A tryptophan, the only one in its chain, stood at the edge of the site, beside an arginine and a pair of phenylalanines. It belonged to our target, a DUF835 domain-containing protein from an uncultured archaeon. Every structure and outcome here was computed, with no measured affinity behind any of them.

The target sequence was: MITLIITKSEKVQEAFLNSVKKLRTQGVCVLLVKSYSAIAGLLAKNSVKTSNFLFIDTLSSSELDNVIYVPQEDLTGLSISISAALQSLPEKAALVFDSFSTLSIKHDSKVVAKFARFLSQRLHYWKTEAVIIVAKESTDPELLAVLKQSVDKVEEK

We started from this helical minibinder of 84 residues: RRRRRSEEEEEEERLRRQIVRLLLREGRGDFREILREFREEADELRAFFKDDDEMLEKADRLFDRIEESMEEIKEEIEEELREQ

Folding the sequences together gives this model.
């Protein structure tokens, strides 16, 4: 099941943290807003066992085994890294994006919409539980429409 | 321009190493099944980029390097088993 969370820009980090805290399985987190180093302390304070997670950091690299750096410009690298990360975990893992619409900073929104549709098709094929977060104020209406059509559940918070 | 290509090559190699490390994480199953699943996802991504020649070329380079790395690791493992 793919859930789209539409929220205010200032609530994106809270929505991401709440989504990660609700996971009862292993997970893959795509970090588009803040690097792992910027959020690691907050995760620890909220009792998130980061050893149960792989993080795809799109902002900066690190030397941690559970953190993978993929530049936001590289949709090929991002897609195959998500696939590899999900396959690498011993049990079915969930996927969480901290702000999917952030990809529109580096890419045309129509390209991001195509990528969203492609990714949702792959997530459905893999039967992966996913949470996609967007900031309503900064999301192109066309991209938002494609996201709503591509997911199974829409939550506005 | 040469610096851009060198930097792009270094980034592709770093990503290749990360992906191979993920695919071959300890406790994973059959190596042939892992490679087959990787190839399936690579093919789906090629289909997604089918109208973008530059993206296809970048994707093909990355996928070829990953496959080469996995085949080399497979051969090293098989050679070690024969010596036992």
């Amino acid at each position: 099941m793919i859930t789209l969370i539409i929220t205010k820009s200032e609530k994106v980090q809270e929505a991401f943290l709440n989504s990660v805290k609700k996971l009862r399985t292993q997970g893959v987190c795509v970090l588009l807003v803040k690097s792992y180093s910027a959020i690691a302390g907050l995760l620890a304070k909220n009792s998130v066992k980061t050893s149960n997670f792989l993080f795809i950091d799109t902002l900066s690299s690190s030397e941690l085994d559970n953190v993978i750096y993929v530049p936001q410009e590289d949709l090929t690298g991002l897609s195959i890294s998500i696939s590899a990360a999900l396959q690498s975990l011993p049990e079915k893992a969930a996927l969480v994006f901290d702000s999917f619409s952030t990809l529109s900073i580096k890419h045309d929104s129509k390209v991001v919409a195509k990528f969203a549709r492609f990714l949702s098709q792959r997530l459905h094929y893999w039967k992966t539980e996913a949470v996609i977060i967007v900031a309503k104020e900064s999301t192109d209406p066309e991209l938002l429409a494609v996201l709503k059509q591509s997911v199974d559940k829409v939550e506005e918070k | 321009r040469r610096r851009r290509r060198s930097e792009e090559e270094e980034e592709e190699e770093r990503l290749r190493r990360q992906i191979v490390r993920l695919l071959l994480r300890e406790g994973r199953g059959d190596f042939r099944e892992i490679l087959r699943e990787f190839r399936e996802e690579a093919d789906e991504l090629r289909a997604f980029f089918k109208d973008d020649d530059e993206m296809l070329e970048k994707a093909d380079r990355l996928f070829d390097r990953i496959e080469e790395s996995m085949e080399e690791i497979k051969e090293e493992i098989e050679e070690e088993l024969r010596e036992q």

The binder's first helix lay against target Ile68 and Ala84. Its second ran past target Ile80 toward Trp126, Arg122, Phe115 and Phe118, and its third reached target Thr76. Each candidate added substitutions to the reference, the best binder so far, and was compared with it.

With R28H+E41D+L45S, computed binding went down. His28 lost the arginine's hold on target Gln87 and Ser88, and Ser45 hardly reached target Ser79 and Phe118, which the leucine had covered. Asp41 kept the salt bridge to target Arg122, but hydrogen-bonded to target Ser83 instead of Trp126.

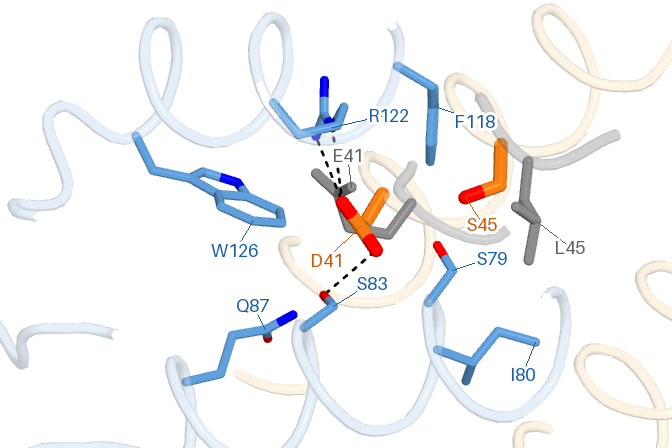
E41D and L45S near target Ser79, Ser83, Phe118, Arg122 and Trp126, with old side chains in gray, new ones in orange and target residues in blue. Dashes in these pictures mark polar contacts in a single prediction; a bond that most other predictions lack is treated as absent in the text.

The calculation disfavored R14H+Q18G+R28L. Gln18 had rested on target Ile68 and hydrogen-bonded to the backbone of Tyr69, and glycine had no side chain for either job. Leu28 gave up the arginine's contacts, while position 14 remained peripheral.

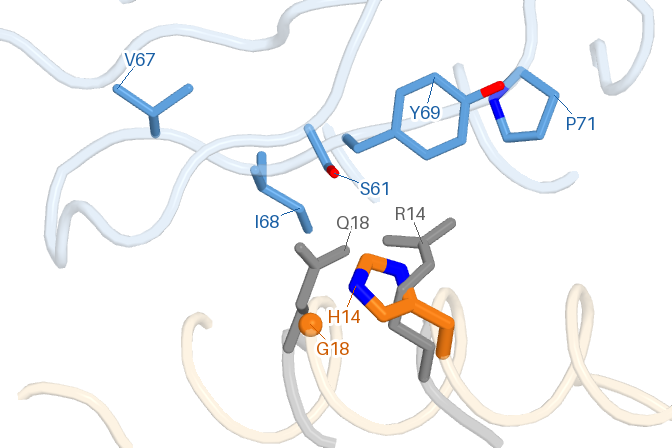
Q18G and R14H with target Ser61, Ile68 and Tyr69.

R14K+E37P+F38V lowered computed binding. Lys14 made no lasting contact, while Pro37 and Val38 still met target Gln87 and Ile80, respectively. However, binder Glu41 lost its hydrogen bond to target Trp126, and binder Phe48 left target Phe115. A proline and a smaller side chain may have unsettled the second helix.

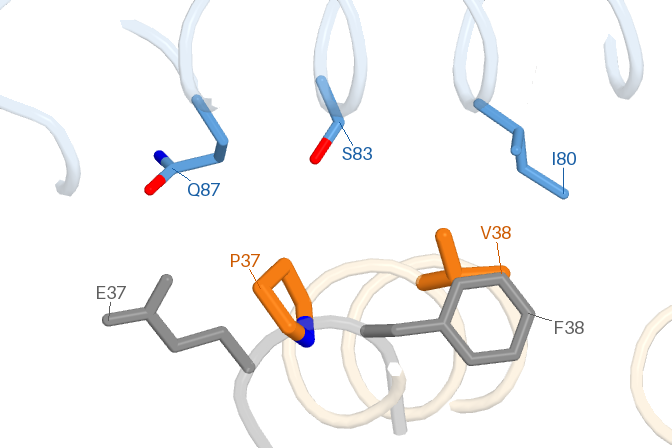
E37P and F38V with target Ile80, Ser83 and Gln87.

For E40D+E41L, computed binding fell. The shorter Asp40 lost the hydrogen bond to target Tyr125. Leu41 lay against target Ile80, Phe118 and Arg122, but could not reproduce the glutamate's polar bonds to target Arg122 and Trp126.

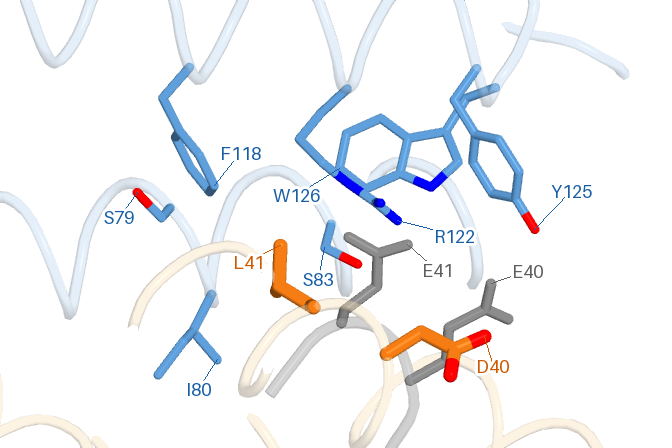
E41L and E40D with target Ile80, Phe118, Arg122, Tyr125 and Trp126.

L15N+L23N+R28K was strongly disfavored by the calculation, which found no reliable placement for the binder. Leu15 had covered target Gly77, and Leu23 target Ala84. Such small residues leave room for a nonpolar partner, so the asparagines plausibly hurt, although Arg28 was replaced too.

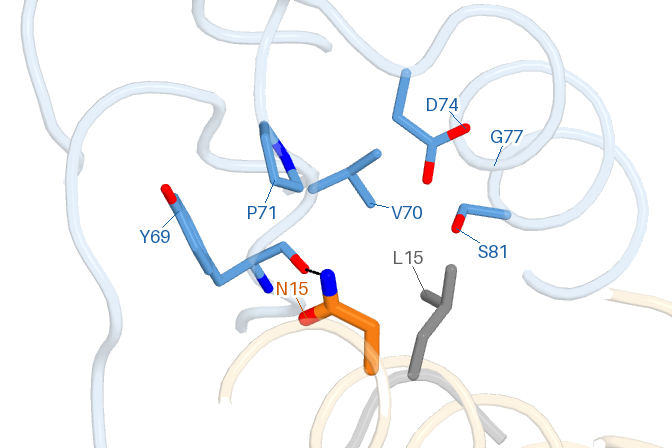
L15N with target Val70, Gly77 and Ser81.

Computed binding under E11L+R14W+L62F dropped steeply. Positions that had only grazed the target now pressed against it: Leu11 and Trp14 on target Ile68, and Phe62 on target Ile80. But the binder shifted, and its Gln18 lost target Ile68 and Tyr69. The new hydrophobic contacts seemed to displace the existing fit.

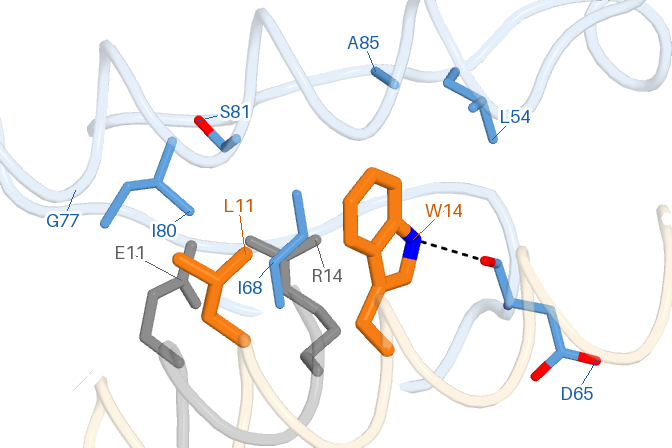
R14W and E11L with target Ile68, Ser81 and Ala85, the old binder overlaid on the new pose.

With L22V+L45V, computed binding went up. Leu22 had spread across target Leu54, Ile68, Ala84, Ala85 and Ser88, whereas Val22 kept only Ile68. Val45 held target Ser79 but released Phe118. Elsewhere, binder Glu41 gained target Ser83 and binder Phe49 gained target Leu75. Smaller nonpolar side chains perhaps let the helices settle better, and this candidate became the reference.

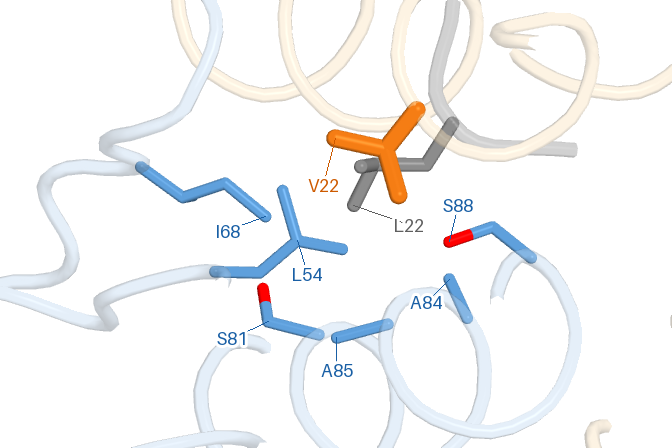
L22V with target Leu54, Ile68, Ala84, Ala85 and Ser88.

L15Q+F49Q+A59V sent computed binding far down, leaving no dependable pose. In the reference, Leu15 had skimmed target Val70 and Gly77, Phe49 had covered target Leu75 and Thr76, and Ala59 had also met Thr76. Turning the leucine and phenylalanine polar was a likely cost.

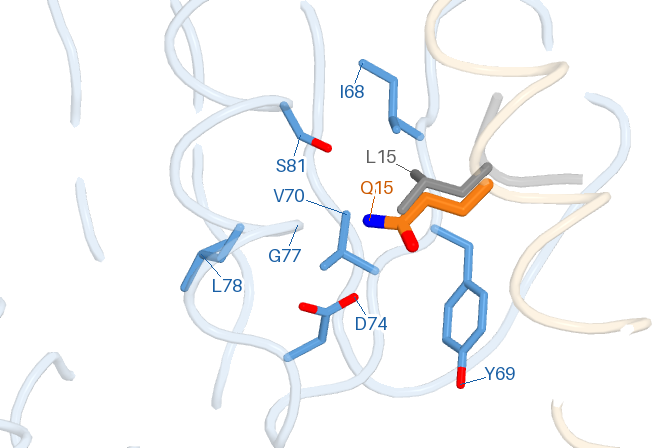
L15Q with target Ile68, Val70 and Gly77.

The calculation heavily disfavored L23V+E37M+A42P. The binder took a different pose, in which none of the new residues held the target. Leu23 had sat on target Ala84, Glu37 on Gln87, and Ala42 near Ile80. Proline lacks the backbone hydrogen a helix needs, making it one suspect.

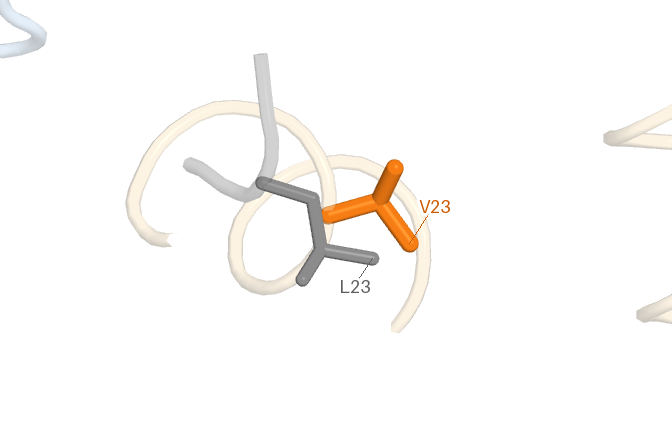
L23V, with the old binder overlaid on the new pose and no target residue close enough to draw.

E11D+R14I+E41A left computed binding essentially unchanged, and the reference stayed. Position 11 still grazed target Pro71, Ile14 lost the hydrogen bond to the backbone of target Tyr69, and Ala41 gave up target Arg122 and Trp126. Binder Leu15 settled onto target Val70 and Gly77, possibly compensating. Evidently the salt bridge from position 41 was dispensable here.

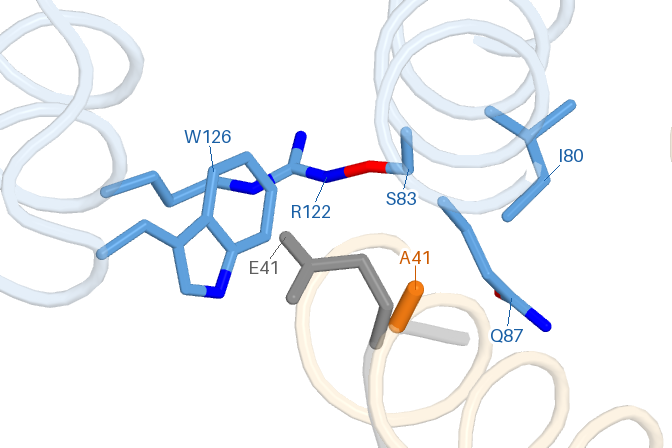
E41A with target Ile80, Ser83, Arg122 and Trp126.

R25M+E26Q+E41N was favored by the calculation. Met25 lay on target Leu54 as the arginine had, offering an uncharged partner to a hydrophobic residue. Gln26 left target Pro90 and only brushed Ser88. Asn41 stayed on target Ser83 and hydrogen-bonded to both Arg122 and Trp126, suggesting that a neutral amide suited this spot. All three substitutions were carried forward, their separate contributions unknown.

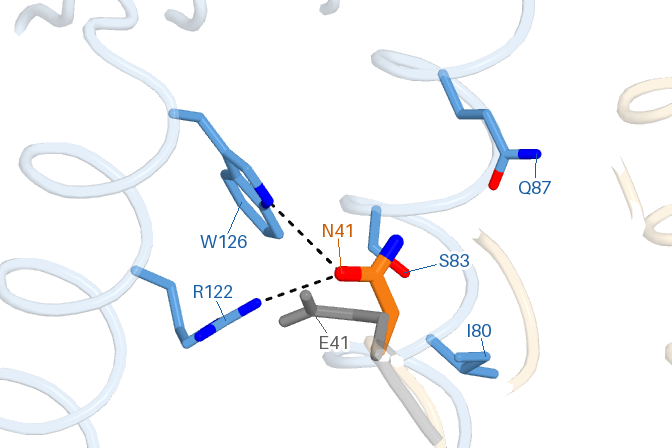
E41N with target Ser83, Arg122 and Trp126.

After I19L+E37R, computed binding went sharply down. Leu19 reached target Ile68 and Ser81, improving on the isoleucine's glancing contact, and Arg37 met target Gln87 as the glutamate had. Binder Phe38 lost target Ile80, and binder Phe63 lost target Thr76. The contacts did not readily explain so large a fall.

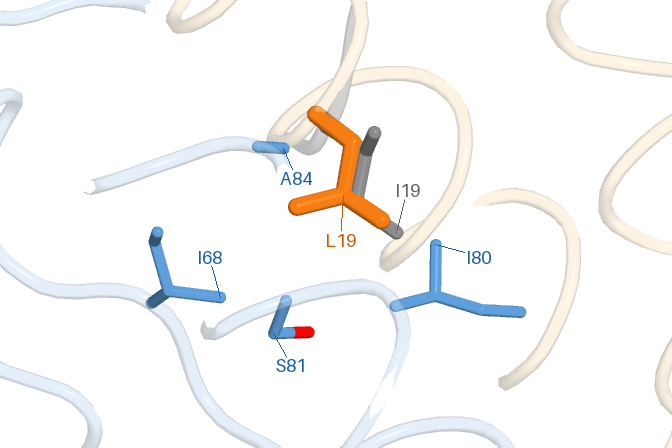
I19L with target Ile68, Ile80, Ser81 and Ala84.

I19L+A42V+M55Q raised computed binding. Leu19 again lay on target Ile68 and Ser81. Val42 filled out to target Ile80, which alanine had scarcely reached, and Gln55 replaced a faint methionine contact with a hydrogen bond to target Thr76. This became the reference. Since both candidates carried Leu19, the preceding fall probably owed more to Arg37.

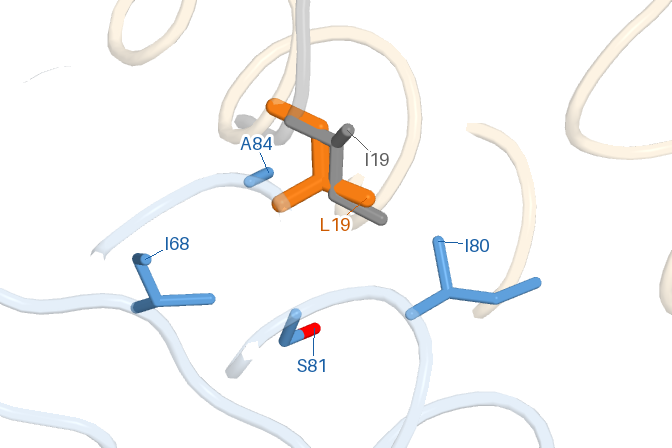
I19L with target Ile68, Ile80, Ser81 and Ala84.

Next came F38M+E44W, which the calculation disfavored. Met38 preserved the phenylalanine's contacts with target Ile80, Ala84 and Gln87. Trp44 spread over target Ser79, Phe118, Leu119 and Arg122, but forfeited the glutamate's salt bridge to that arginine. The broader contact apparently did not repay what was lost.

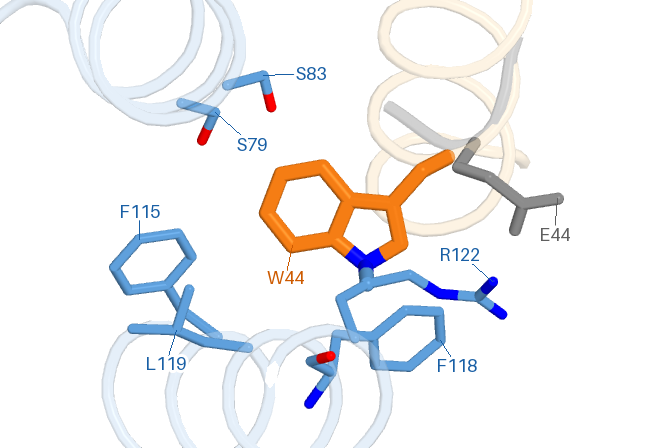
E44W with target Ser79, Phe118, Leu119 and Arg122.

E44M+F48H+K58R brought computed binding down. Met44 touched target Arg122 and Tyr125, again without a salt bridge. His48, smaller and more polar than phenylalanine, kept target Lys114 and Phe118 but lost Phe115. Arg58 reproduced the lysine's contacts with target Asp74 and Thr76, so suspicion fell on the other two.

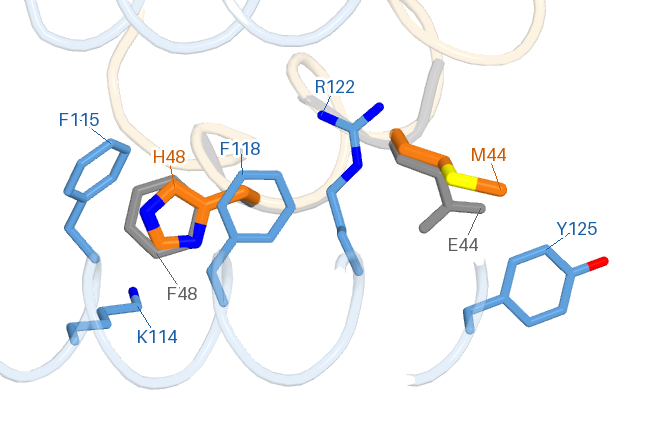
F48H and E44M with target Lys114, Phe115, Phe118 and Arg122.

On E9D+G29H+F38A, computed binding plunged. Positions 9 and 29 had no lasting target contact before or after, though replacing a loop glycine could have strained the binder. Ala38 abandoned target Ile80 and Ala84, probably leaving a gap, and binder Asn41 lost its hydrogen bond to target Trp126.

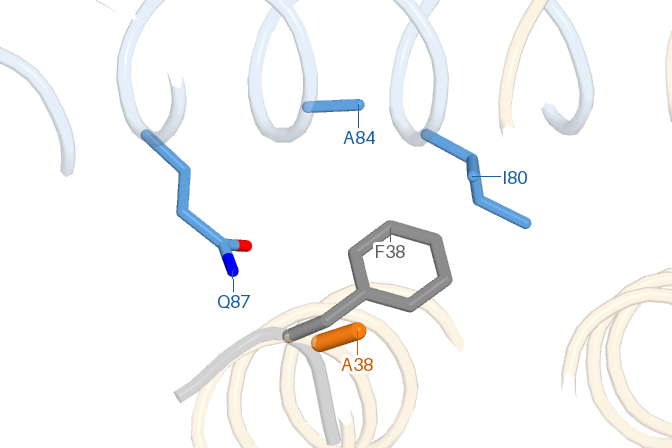
F38A with target Ile80, Ala84 and Gln87.

L23A+R28K+E37R was strongly disfavored, and the calculation could not place the binder with confidence. Arg28 had already lost steady contact in the reference, so the likelier causes were shrinking Leu23, which covered target Ala84, and reversing the charge of Glu37, beside target Gln87.

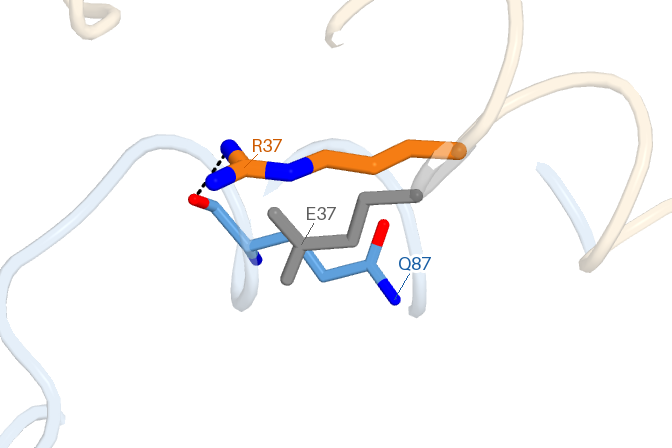
E37R with target Gln87.

The best design overall therefore carried I19L+L22V+R25M+E26Q+E41N+A42V+L45V+M55Q. Its predicted binding was far better than the start's, and its interface was modelled with confidence.

Its sequence was: RRRRRSEEEEEEERLRRQLVRVLLMQGRGDFREILREFRENVDEVRAFFKDDDEQLEKADRLFDRIEESMEEIKEEIEEELREQ

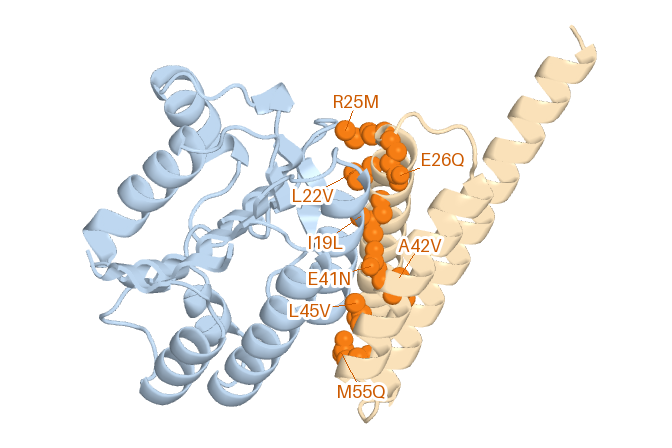
The final complex, with the target in pale blue, the binder in pale orange and side chains that differ from the start as orange spheres.

What did this target want? Substitutions always came in groups, so the preferences remained inferences. The predictions favored a close nonpolar fit: binder Leu19 and Val22 on target Ile68, Leu23 on target Ala84, and Met25 on target Leu54. Target Ile80 was best covered by the binder's large Phe38 and compact Val42 and Val45. Binder Phe48 suited target Phe115 and Phe118, and binder Phe49 suited target Leu75 and Thr76.

Around that core, the predictions favored matched polar partners: binder Gln18 for the backbone of target Tyr69, Asn41 for target Arg122 and Trp126, an acidic Glu44 for that same arginine, Gln55 for target Thr76, and a basic residue at 58 for target Asp74.

They disfavored candidates with polar residues at binder positions 15, 45 or 49, smaller side chains at 23 or 38, replacements for Glu37, prolines in the second helix, or bulky hydrophobic additions at 11, 14 and 62 that came with a shifted pose.